A binder for the DUF2267 domain-containing protein from Agrobacterium has to cover a largely helical surface where aliphatic and aromatic side chains lie among serines and charged groups. Covering the nonpolar parts frees water, but covering a polar group costs energy unless the binder supplies a partner for it.

Target sequence: MAALEKSQAGSRLMTVPEDYRNASDDFEAFLLDLRDISGLQTTHQCYTMLQGVFQVFRRRLDVADAARFVSKLPLLLGALFISDWDIAEPLRPFVQIDAMNREVKTLRHNHNVSVDDAIQCVSQALRRDMGELGLSEALRDLPPEASNFWSL

The starting design, a minibinder of 90 residues, meets this surface with its second and third helices.

Starting sequence: SKKKKLKKLRDAFKKNKKEAKDYPDKSSFKERIFSKFMDKLYKQFEKVFDYLKKKDFGGDDDSSDISDALIALLELILKQIKKMLEIFNR

Folding the sequences together gives this model.
Amino acid sequence: MAALEKSQAGSRLMTVPEDYRNASDDFEAFLLDLRDISGLQTTHQCYTMLQGVFQVFRRRLDVADAARFVSKLPLLLGALFISDWDIAEPLRPFVQIDAMNREVKTLRHNHNVSVDDAIQCVSQALRRDMGELGLSEALRDLPPEASNFWSL
Amino acid sequence: SKKKKLKKLRDAFKKNKKEAKDYPDKSSFKERIFSKFMDKLYKQFEKVFDYLKKKDFGGDDDSSDISDALIALLELILKQIKKMLEIFNR
């Protein structure tokens, strides 16, 4: 048994644990699903749209609720959700989904934020990735408006 | 105390950051994504820590629930960093 080191070219048992490979594969699969659902041309566009949808959702949660949601996400989706978070930003109310989709558009000036149904696309991709039960558990103790955000 | 808990979190954060200096090679897409998120989580921890530290200087009464939530967020960020670092260092 080689128990010595992690390396870029090392033994599969010692350098690429199943958790790491699975997490990276899951994130890639999520972006590919989101591309197919949204009709966007590249996973990079999907990545930036995902950032925008998470920013819009995060603005509506206090820190405790946001932390609860993140704790139930797959590892790299949770890391993205936490990233670039302005904790000092005032809480915003949940509003109609069309208005929140327009917020997603205004947060990013690129082609992927021009999609009119970004929230619905990410919702569908989340359901494929986490399952209905997984998403429901992530939303269980949050305000009902949080569940409504992801309902379509 | 909250002050003692924050010191433990900062010490744990510093230790993890020192241990993570040997990030994997960024030649592959997966390694670059992983490394990018590690960097963002370290930055986010520092932002939340600095914000909490500024809020604690002035008052205790109205900040107790907010301070608890921010401490829980720091714990969550550190937990995520540790999980990613453990994957890396095995």
């Amino acid at each position: 048994m080689a128990a010595l080191e992690k390396s870029q070219a090392g033994s599969r048992l010692m350098t690429v644990p199943e958790d790491y490979r699975n997490a990276s594969d899951d994130f890639e699969a999520f972006l590919l699903d989101l591309r197919d659902i949204s009709g966007l041309q590249t996973t990079h566009q999907c990545y930036t749209m995902l950032q925008g949808v998470f920013q819009v959702f995060r603005r509506r949660l206090d820190v405790a609720d946001a932390a609860r949601f993140v704790s139930k996400l797959p590892l790299l989706l949770g890391a993205l959700f936490i990233s670039d978070w302005d904790i000092a930003e005032p809480l915003r109310p949940f509003v109609q989904i069309d208005a929140m989709n327009r917020e997603v558009k205004t947060l990013r000036h690129n082609h992927n934020v021009s999609v009119d149904d970004a929230i619905q696309c990410v919702s569908q991709a989340l359901r494929r990735d986490m399952g209905e039960l997984g998403l429901s558990e992530a939303l269980r103790d949050l305000p009902p408006e949080a569940s409504n955000f992801w309902s379509l | 105390s909250k002050k003692k808990k924050l010191k433990k979190l900062r010490d744990a954060f510093k230790k993890n950051k020192k241990e993570a200096k040997d990030y994997p090679d960024k030649s592959s897409f997966k390694e670059r994504i992983f490394s990018k998120f590690m960097d963002k989580l370290y930055k986010q921890f520092e932002k939340v820590f600095d914000y909490l530290k500024k809020k604690d200087f002035g008052g205790d009464d109205d900040s107790s629930d907010i301070s608890d939530a921010l401490i829980a967020l720091l714990e969550l960020i550190l937990k995520q960093i540790k999980k990613m670092l453990e994957i890396f260092n095995r």

All structures and binding changes here are computed, and none has been measured in the lab. Each candidate is made from the best design so far and compared with it. Mutations are always in the binder, and target residues are marked as such.

## Candidate 1: F29H/E31T

In helix 2, F29 rests against target E28, while E31 grazes target Q8 and Y20. What does F29H/E31T do?

The pair is predicted to be neutral and is not kept. Neither new residue holds a steady contact, which suggests that the old contacts contribute little.

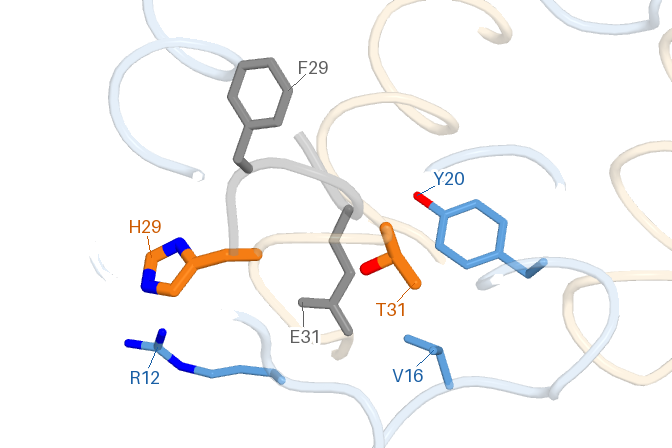
F29H/E31T near target R12, V16 and Y20, with the old binder overlaid on the new pose, old side chains gray, new ones orange and target residues blue. Only one of the repeated predictions is pictured each time, with dashes for its possible hydrogen bonds; the description keeps to bonds found in a majority of the models.

## Candidate 2: D25E/L76F

Loop residue D25 has no stable target contact, whereas L76 in helix 3 sits against target A67, V70 and I82. How does D25E/L76F fare?

Predicted affinity decreases, and the pair is dropped. The model cannot place this binder reliably. A rigid phenyl ring may fit poorly in the space leucine fills, although D25E could also contribute.

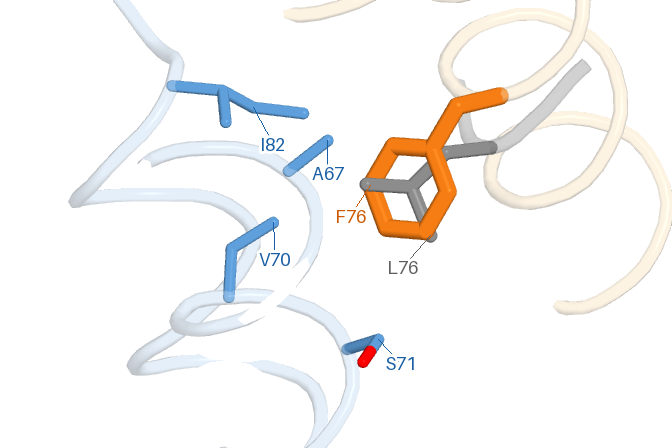
L76F with target A67, V70, S71 and I82.

## Candidate 3: I33W/L41V

On helix 2, I33 touches target F27, and L41 touches target A79 and I82. What follows when I33W/L41V enlarges one and shortens the other?

Binding is predicted to be much weaker, so neither mutation stays. The binding geometry becomes uncertain. Tryptophan may crowd the interface, or valine may leave a gap, and this pair cannot distinguish the two.

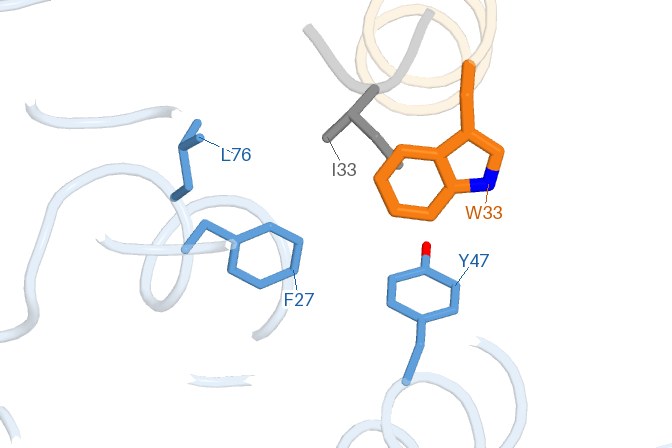
I33W with target F27, Y47 and L76.

## Candidate 4: R90Y

The binder's last residue, R90, only brushes target P17. Does an aromatic ring here, R90Y, change anything?

Predicted affinity is about the same, and arginine stays. The tyrosine finds no lasting partner, probably because the chain end is exposed and mobile.

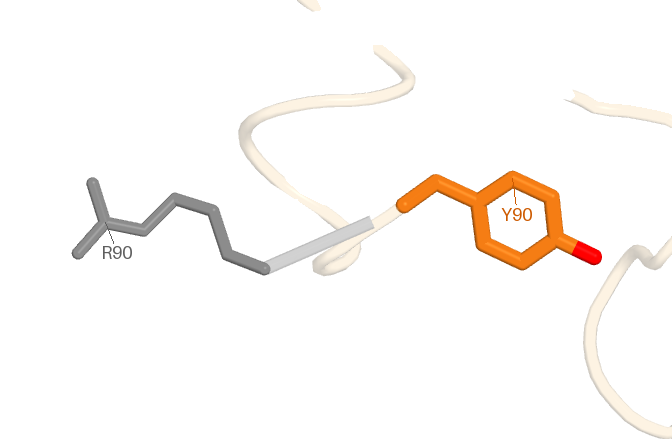
R90Y, with the old binder overlaid on the new pose and no target residue near enough to draw.

## Candidate 5: F34T/L76F

F34 in helix 2 lies against target Y20, and the binder's L76 against target A67, V70 and I82. What is the effect of F34T/L76F?

The pair is predicted to impair binding and is discarded. No dependable pose emerges. L76F has now accompanied a predicted loss with two different partners, which makes it the natural suspect, though removing the F34 ring may also cost something.

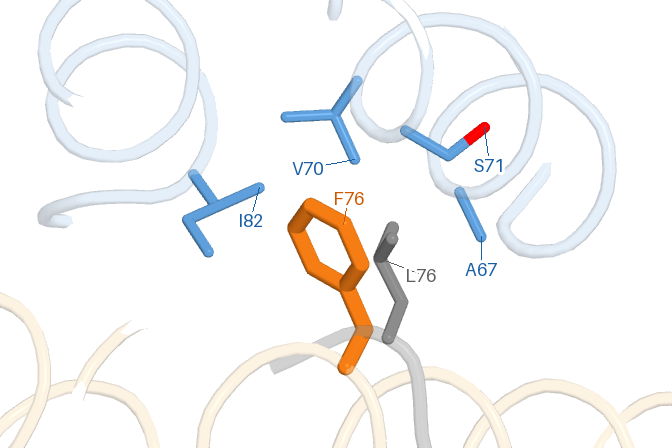
L76F among target A67, V70, S71 and I82.

## Candidate 6: L41R/R90K

L41 covers target A79 and I82, while R90 lightly touches target P17. How does the binder respond to L41R/R90K?

Predicted affinity decreases sharply, and the candidate is set aside. Its placement on the target is uncertain. Since R90K is a conservative change at a site that tolerated tyrosine, L41R is the likelier cause: it puts a charge against nonpolar side chains. Together with candidate 3, this suggests that position 41 needs both reach and hydrophobicity.

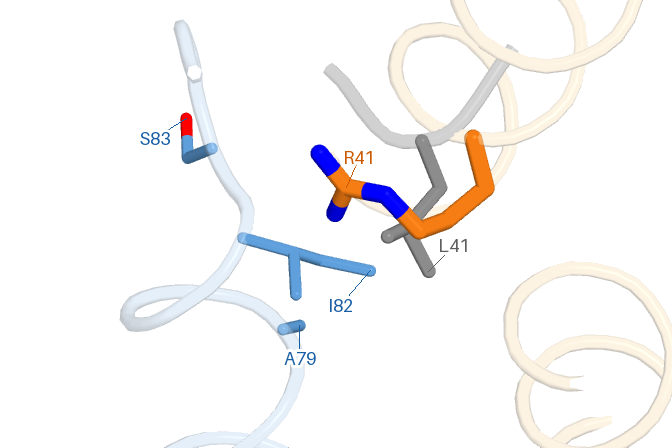
L41R with target A79, I82 and S83.

## Candidate 7: R90E

R90E reverses the charge of the residue that grazes target P17. Does the sign matter?

The mutation is predicted to be neutral and is not adopted. E90 makes no steady contact, and F29 loses its contact with target E28. Neither the terminal charge nor that contact appears important.

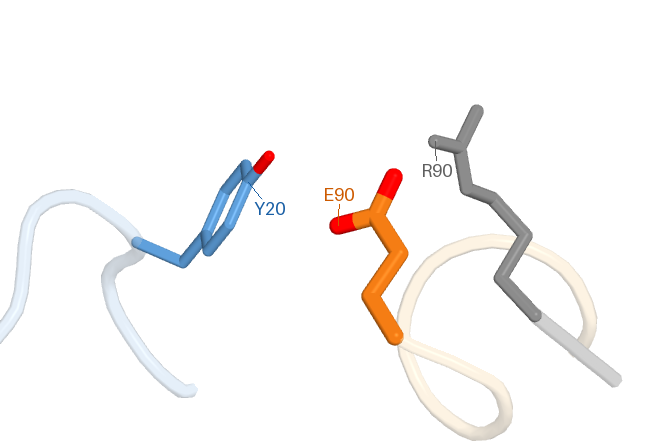
R90E near target Y20, with the old binder overlaid on the new pose.

## Candidate 8: K30Q

K30 in helix 2 lies against target S24 and forms a salt bridge with target D25. What happens when K30Q removes the charge?

This candidate is predicted to bind more tightly and becomes the best design so far. Q30 merely brushes target Y20. Elsewhere, binder A72 meets target V63 and Q80 meets target A79, while Q44, Y51 and A69 lose contact with target I82, A88 and V63, respectively. Glutamine's own contact does not explain the gain. Perhaps the salt bridge, competing with water, was worth little, and releasing it lets the helices settle differently.

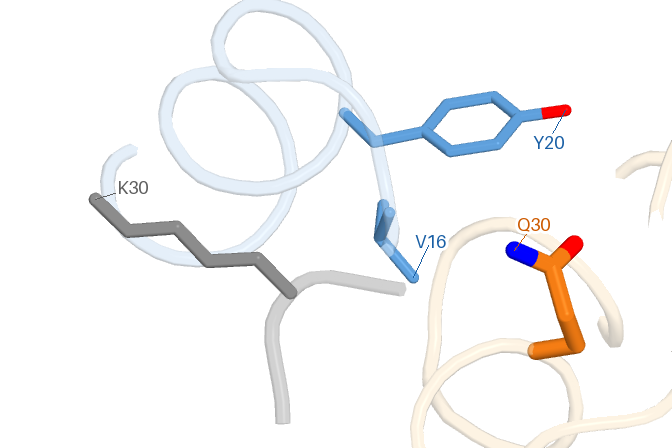
K30Q near target V16 and Y20, with the old binder overlaid on the new pose.

## Candidate 9: K40N/M84L

K40 in helix 2 touches target S83 and forms a salt bridge with target D84. M84 in helix 3 rests on target L75. What should we expect from K40N/M84L?

The pair is predicted to be strongly deleterious and is rejected. The pose shifts: N40 still touches target S83 but loses the salt bridge, L84 contacts target L75 and L76, and Q80 loses a hydrogen bond to the backbone of target L75. Short, neutral asparagine cannot replace lysine's ion pair, which may explain the loss, but branched leucine could also be displacing helix 3.

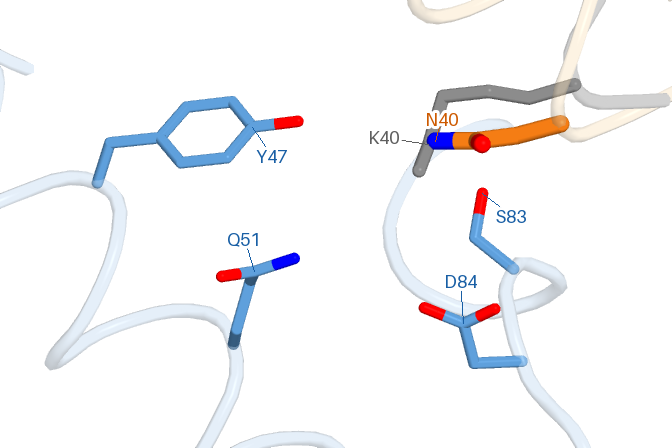
K40N with target Y47, Q51, S83 and D84.

## Candidate 10: I66K/K83M

In helix 3, I66 has no stable target contact, and K83 leans on target L75. Where does I66K/K83M lead?

Predicted affinity increases, and both mutations are carried forward. K66 stays clear of the target, while M83 contacts target Y20 and L75. The pose shifts, restoring the Q44, Y51 and A69 contacts lost in candidate 8 and separating F34 from target Y20. Methionine offers lysine's flexible reach without its charge, which plausibly suits these hydrophobic neighbors, although neither mutation is tested alone.

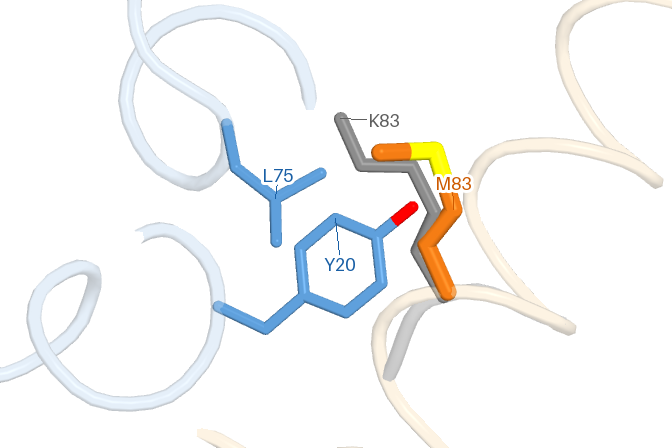
K83M with target Y20 and L75, the old binder overlaid on the new pose.

## Candidate 11: Q44V/A69L

Q44 in helix 2 lies against target I82 and W85 and hydrogen-bonds to the backbone of target D84 and W85. A69 in helix 3 touches target V63 and A64. What does the more hydrophobic Q44V/A69L do?

It is predicted to bind far more weakly and goes no further. The model finds no convincing arrangement. Valine's side chain cannot make the hydrogen bonds, and leucine may be too large where alanine fits. Either could account for the result.

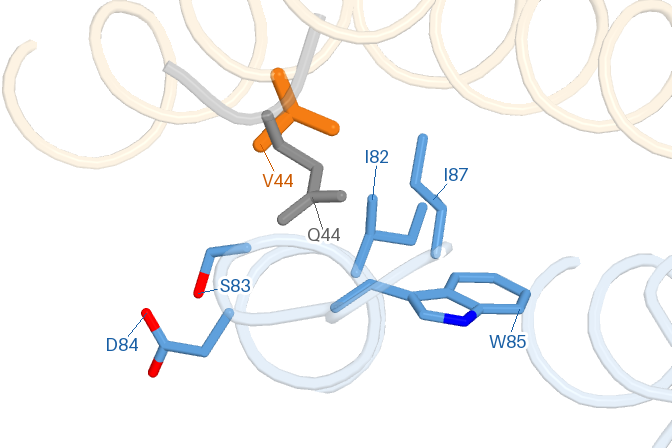
Q44V with target I82, S83, D84, W85 and I87.

## Candidate 12: S27D/F88L

Neither S27, in a loop, nor F88, in helix 3, contacts the target steadily. What comes of S27D/F88L?

The pair is predicted to improve binding and joins the best design so far. The new residues also stay off the target. However, F29 gains contact with target S24, I33 with target L76 and Q80 with target L75, which M83 leaves. The effect seems indirect, perhaps through the binder's own packing, and cannot be assigned to either mutation.

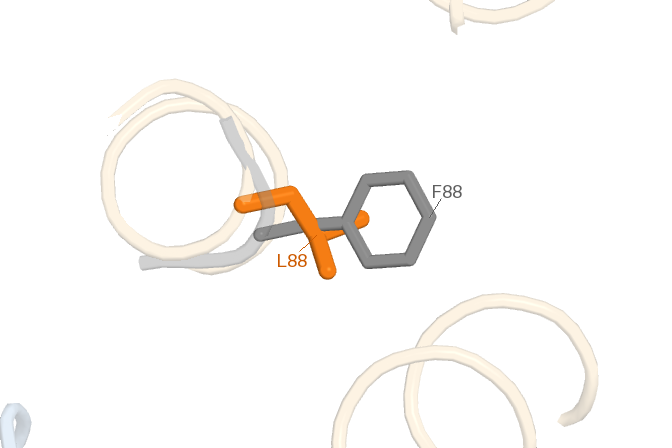
F88L, with the old binder overlaid on the new pose and no target residue near enough to draw.

## Candidate 13: R90N

R90 now lies close to another positive charge, target R21. What does R90N do to predicted binding?

There is essentially no predicted change, so arginine remains. N90 skims target T15 and V16. Any repulsion was probably weak, screened by water at the chain end.

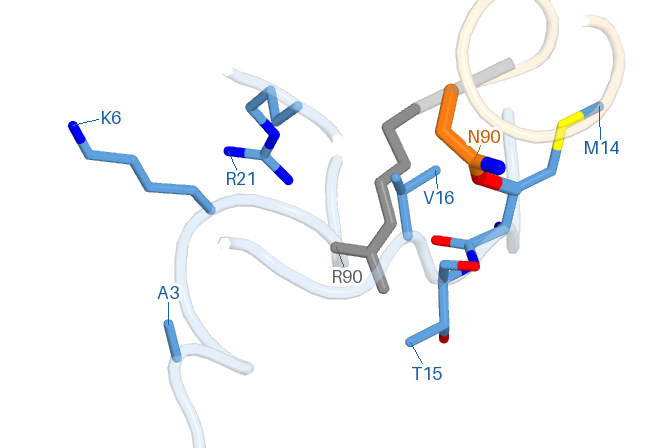
R90N with target A3, K6, M14, T15, V16 and R21.

## Candidate 14: E31K/L70A

E31 has no steady target partner, while L70 in helix 3 touches target V63. How does E31K/L70A compare?

The pair is predicted to be neutral and is not retained. K31 makes no stable contact, and A70 just reaches target V63 and I87. Binder I33, F37 and L76 also lose contact with target F27, Y47 and I82, respectively. The contacts do not explain why predicted affinity holds, but leucine seems dispensable at position 70.

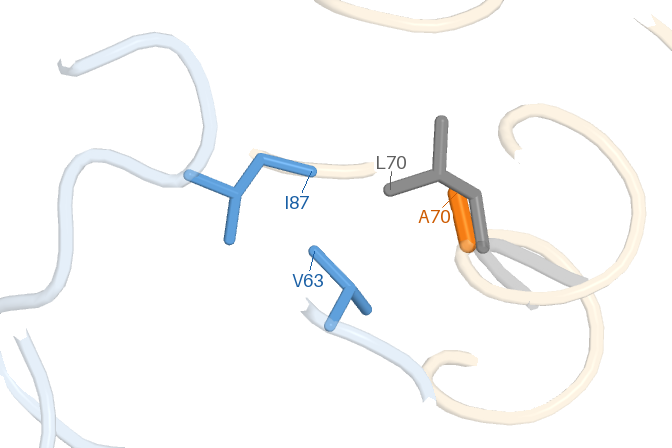
L70A with target V63 and I87.

## Candidate 15: F29S/L76T

F29 touches target S24 and E28, and the binder's L76 sits against target A67, V70 and I82. What results from the smaller, polar residues of F29S/L76T?

Predicted affinity decreases greatly, and both are dropped. S29 loses hold of the target, T76 only grazes target V70 and I82, and I33 leaves target F27 and L76, though Q30 gains a hydrogen bond to target S24. Because losing F29's contact was tolerated earlier, L76T is the stronger suspect. Threonine may underfill a space that phenylalanine overfills.

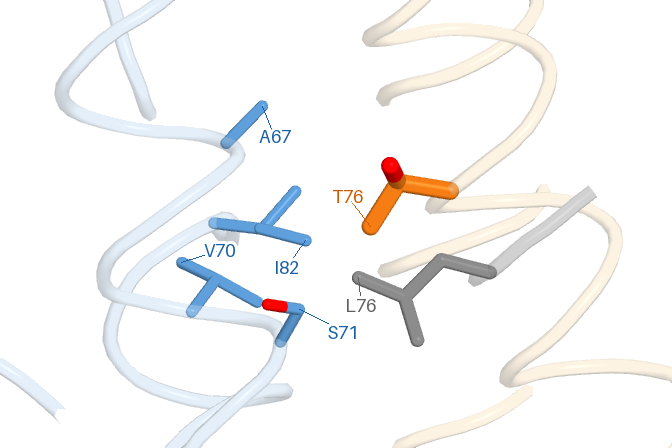
L76T with target A67, V70, S71 and I82.

## Candidate 16: I33E/R90N

I33 contacts target F27 and L76, and R90 is near target R21. What happens with I33E/R90N?

The predicted effect is neutral, leaving the best design so far unchanged. E33 brushes target S24 and F27, and N90 brushes target V16. Since R90N alone is also neutral, position 33 appears to tolerate a charge, perhaps by turning it toward water. This adds to the suspicion of L41V in candidate 3, without clearing bulky tryptophan.

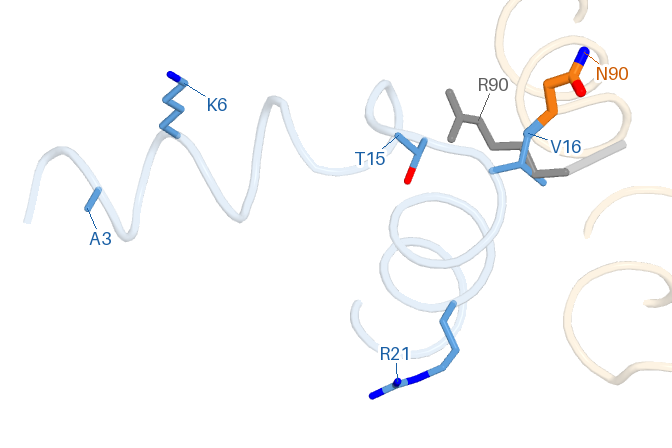
R90N with target A3, K6, T15, V16 and R21.

## What the predictions favor

The best design overall is candidate 12, carrying S27D/K30Q/I66K/K83M/F88L. It is predicted to bind much more tightly than the start, with a confidently modeled interface.

Final sequence: SKKKKLKKLRDAFKKNKKEAKDYPDKDSFQERIFSKFMDKLYKQFEKVFDYLKKKDFGGDDDSSDKSDALIALLELILKQIKMMLEILNR

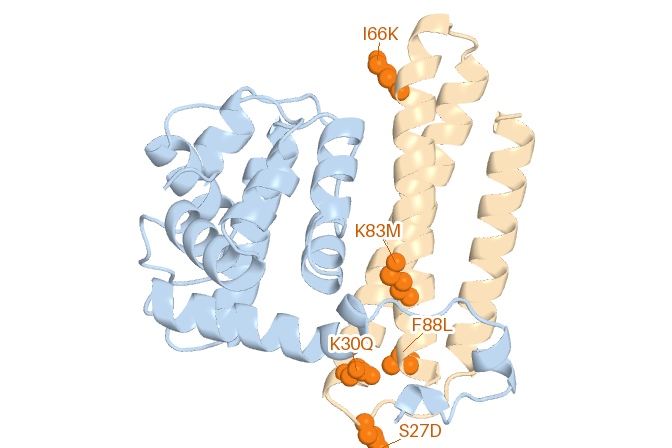
The final complex, with the target pale blue, the binder pale orange and side chains that differ from the start as orange spheres.

The predictions favor a closely fitted hydrophobic center, with leucine at binder position 41 against target A79 and I82, and at 76 against target A67, V70 and I82. F37, never mutated, spans target F27, Y47, L76, A79 and L80, while L73 and I77 cover target V63, W85 and I82. Beside this center, the favored design keeps lysine at 40 for target D84, glutamine at 44 for the backbone of target D84 and W85, and small alanine at 69.

Toward target Y20, S24 and L75, the predictions favor uncharged, flexible side chains: glutamine at 30 and methionine at 83 and 84. Only K30Q is established by itself, and the other preferences are inferred from pairs or contacts. Positions 29, 31, 33, 70 and 90 accept some substitutions with little predicted effect. The changes to avoid are shortening or charging position 41, making 76 bulkier or small and polar, and giving up the polar interactions at 40 and 44.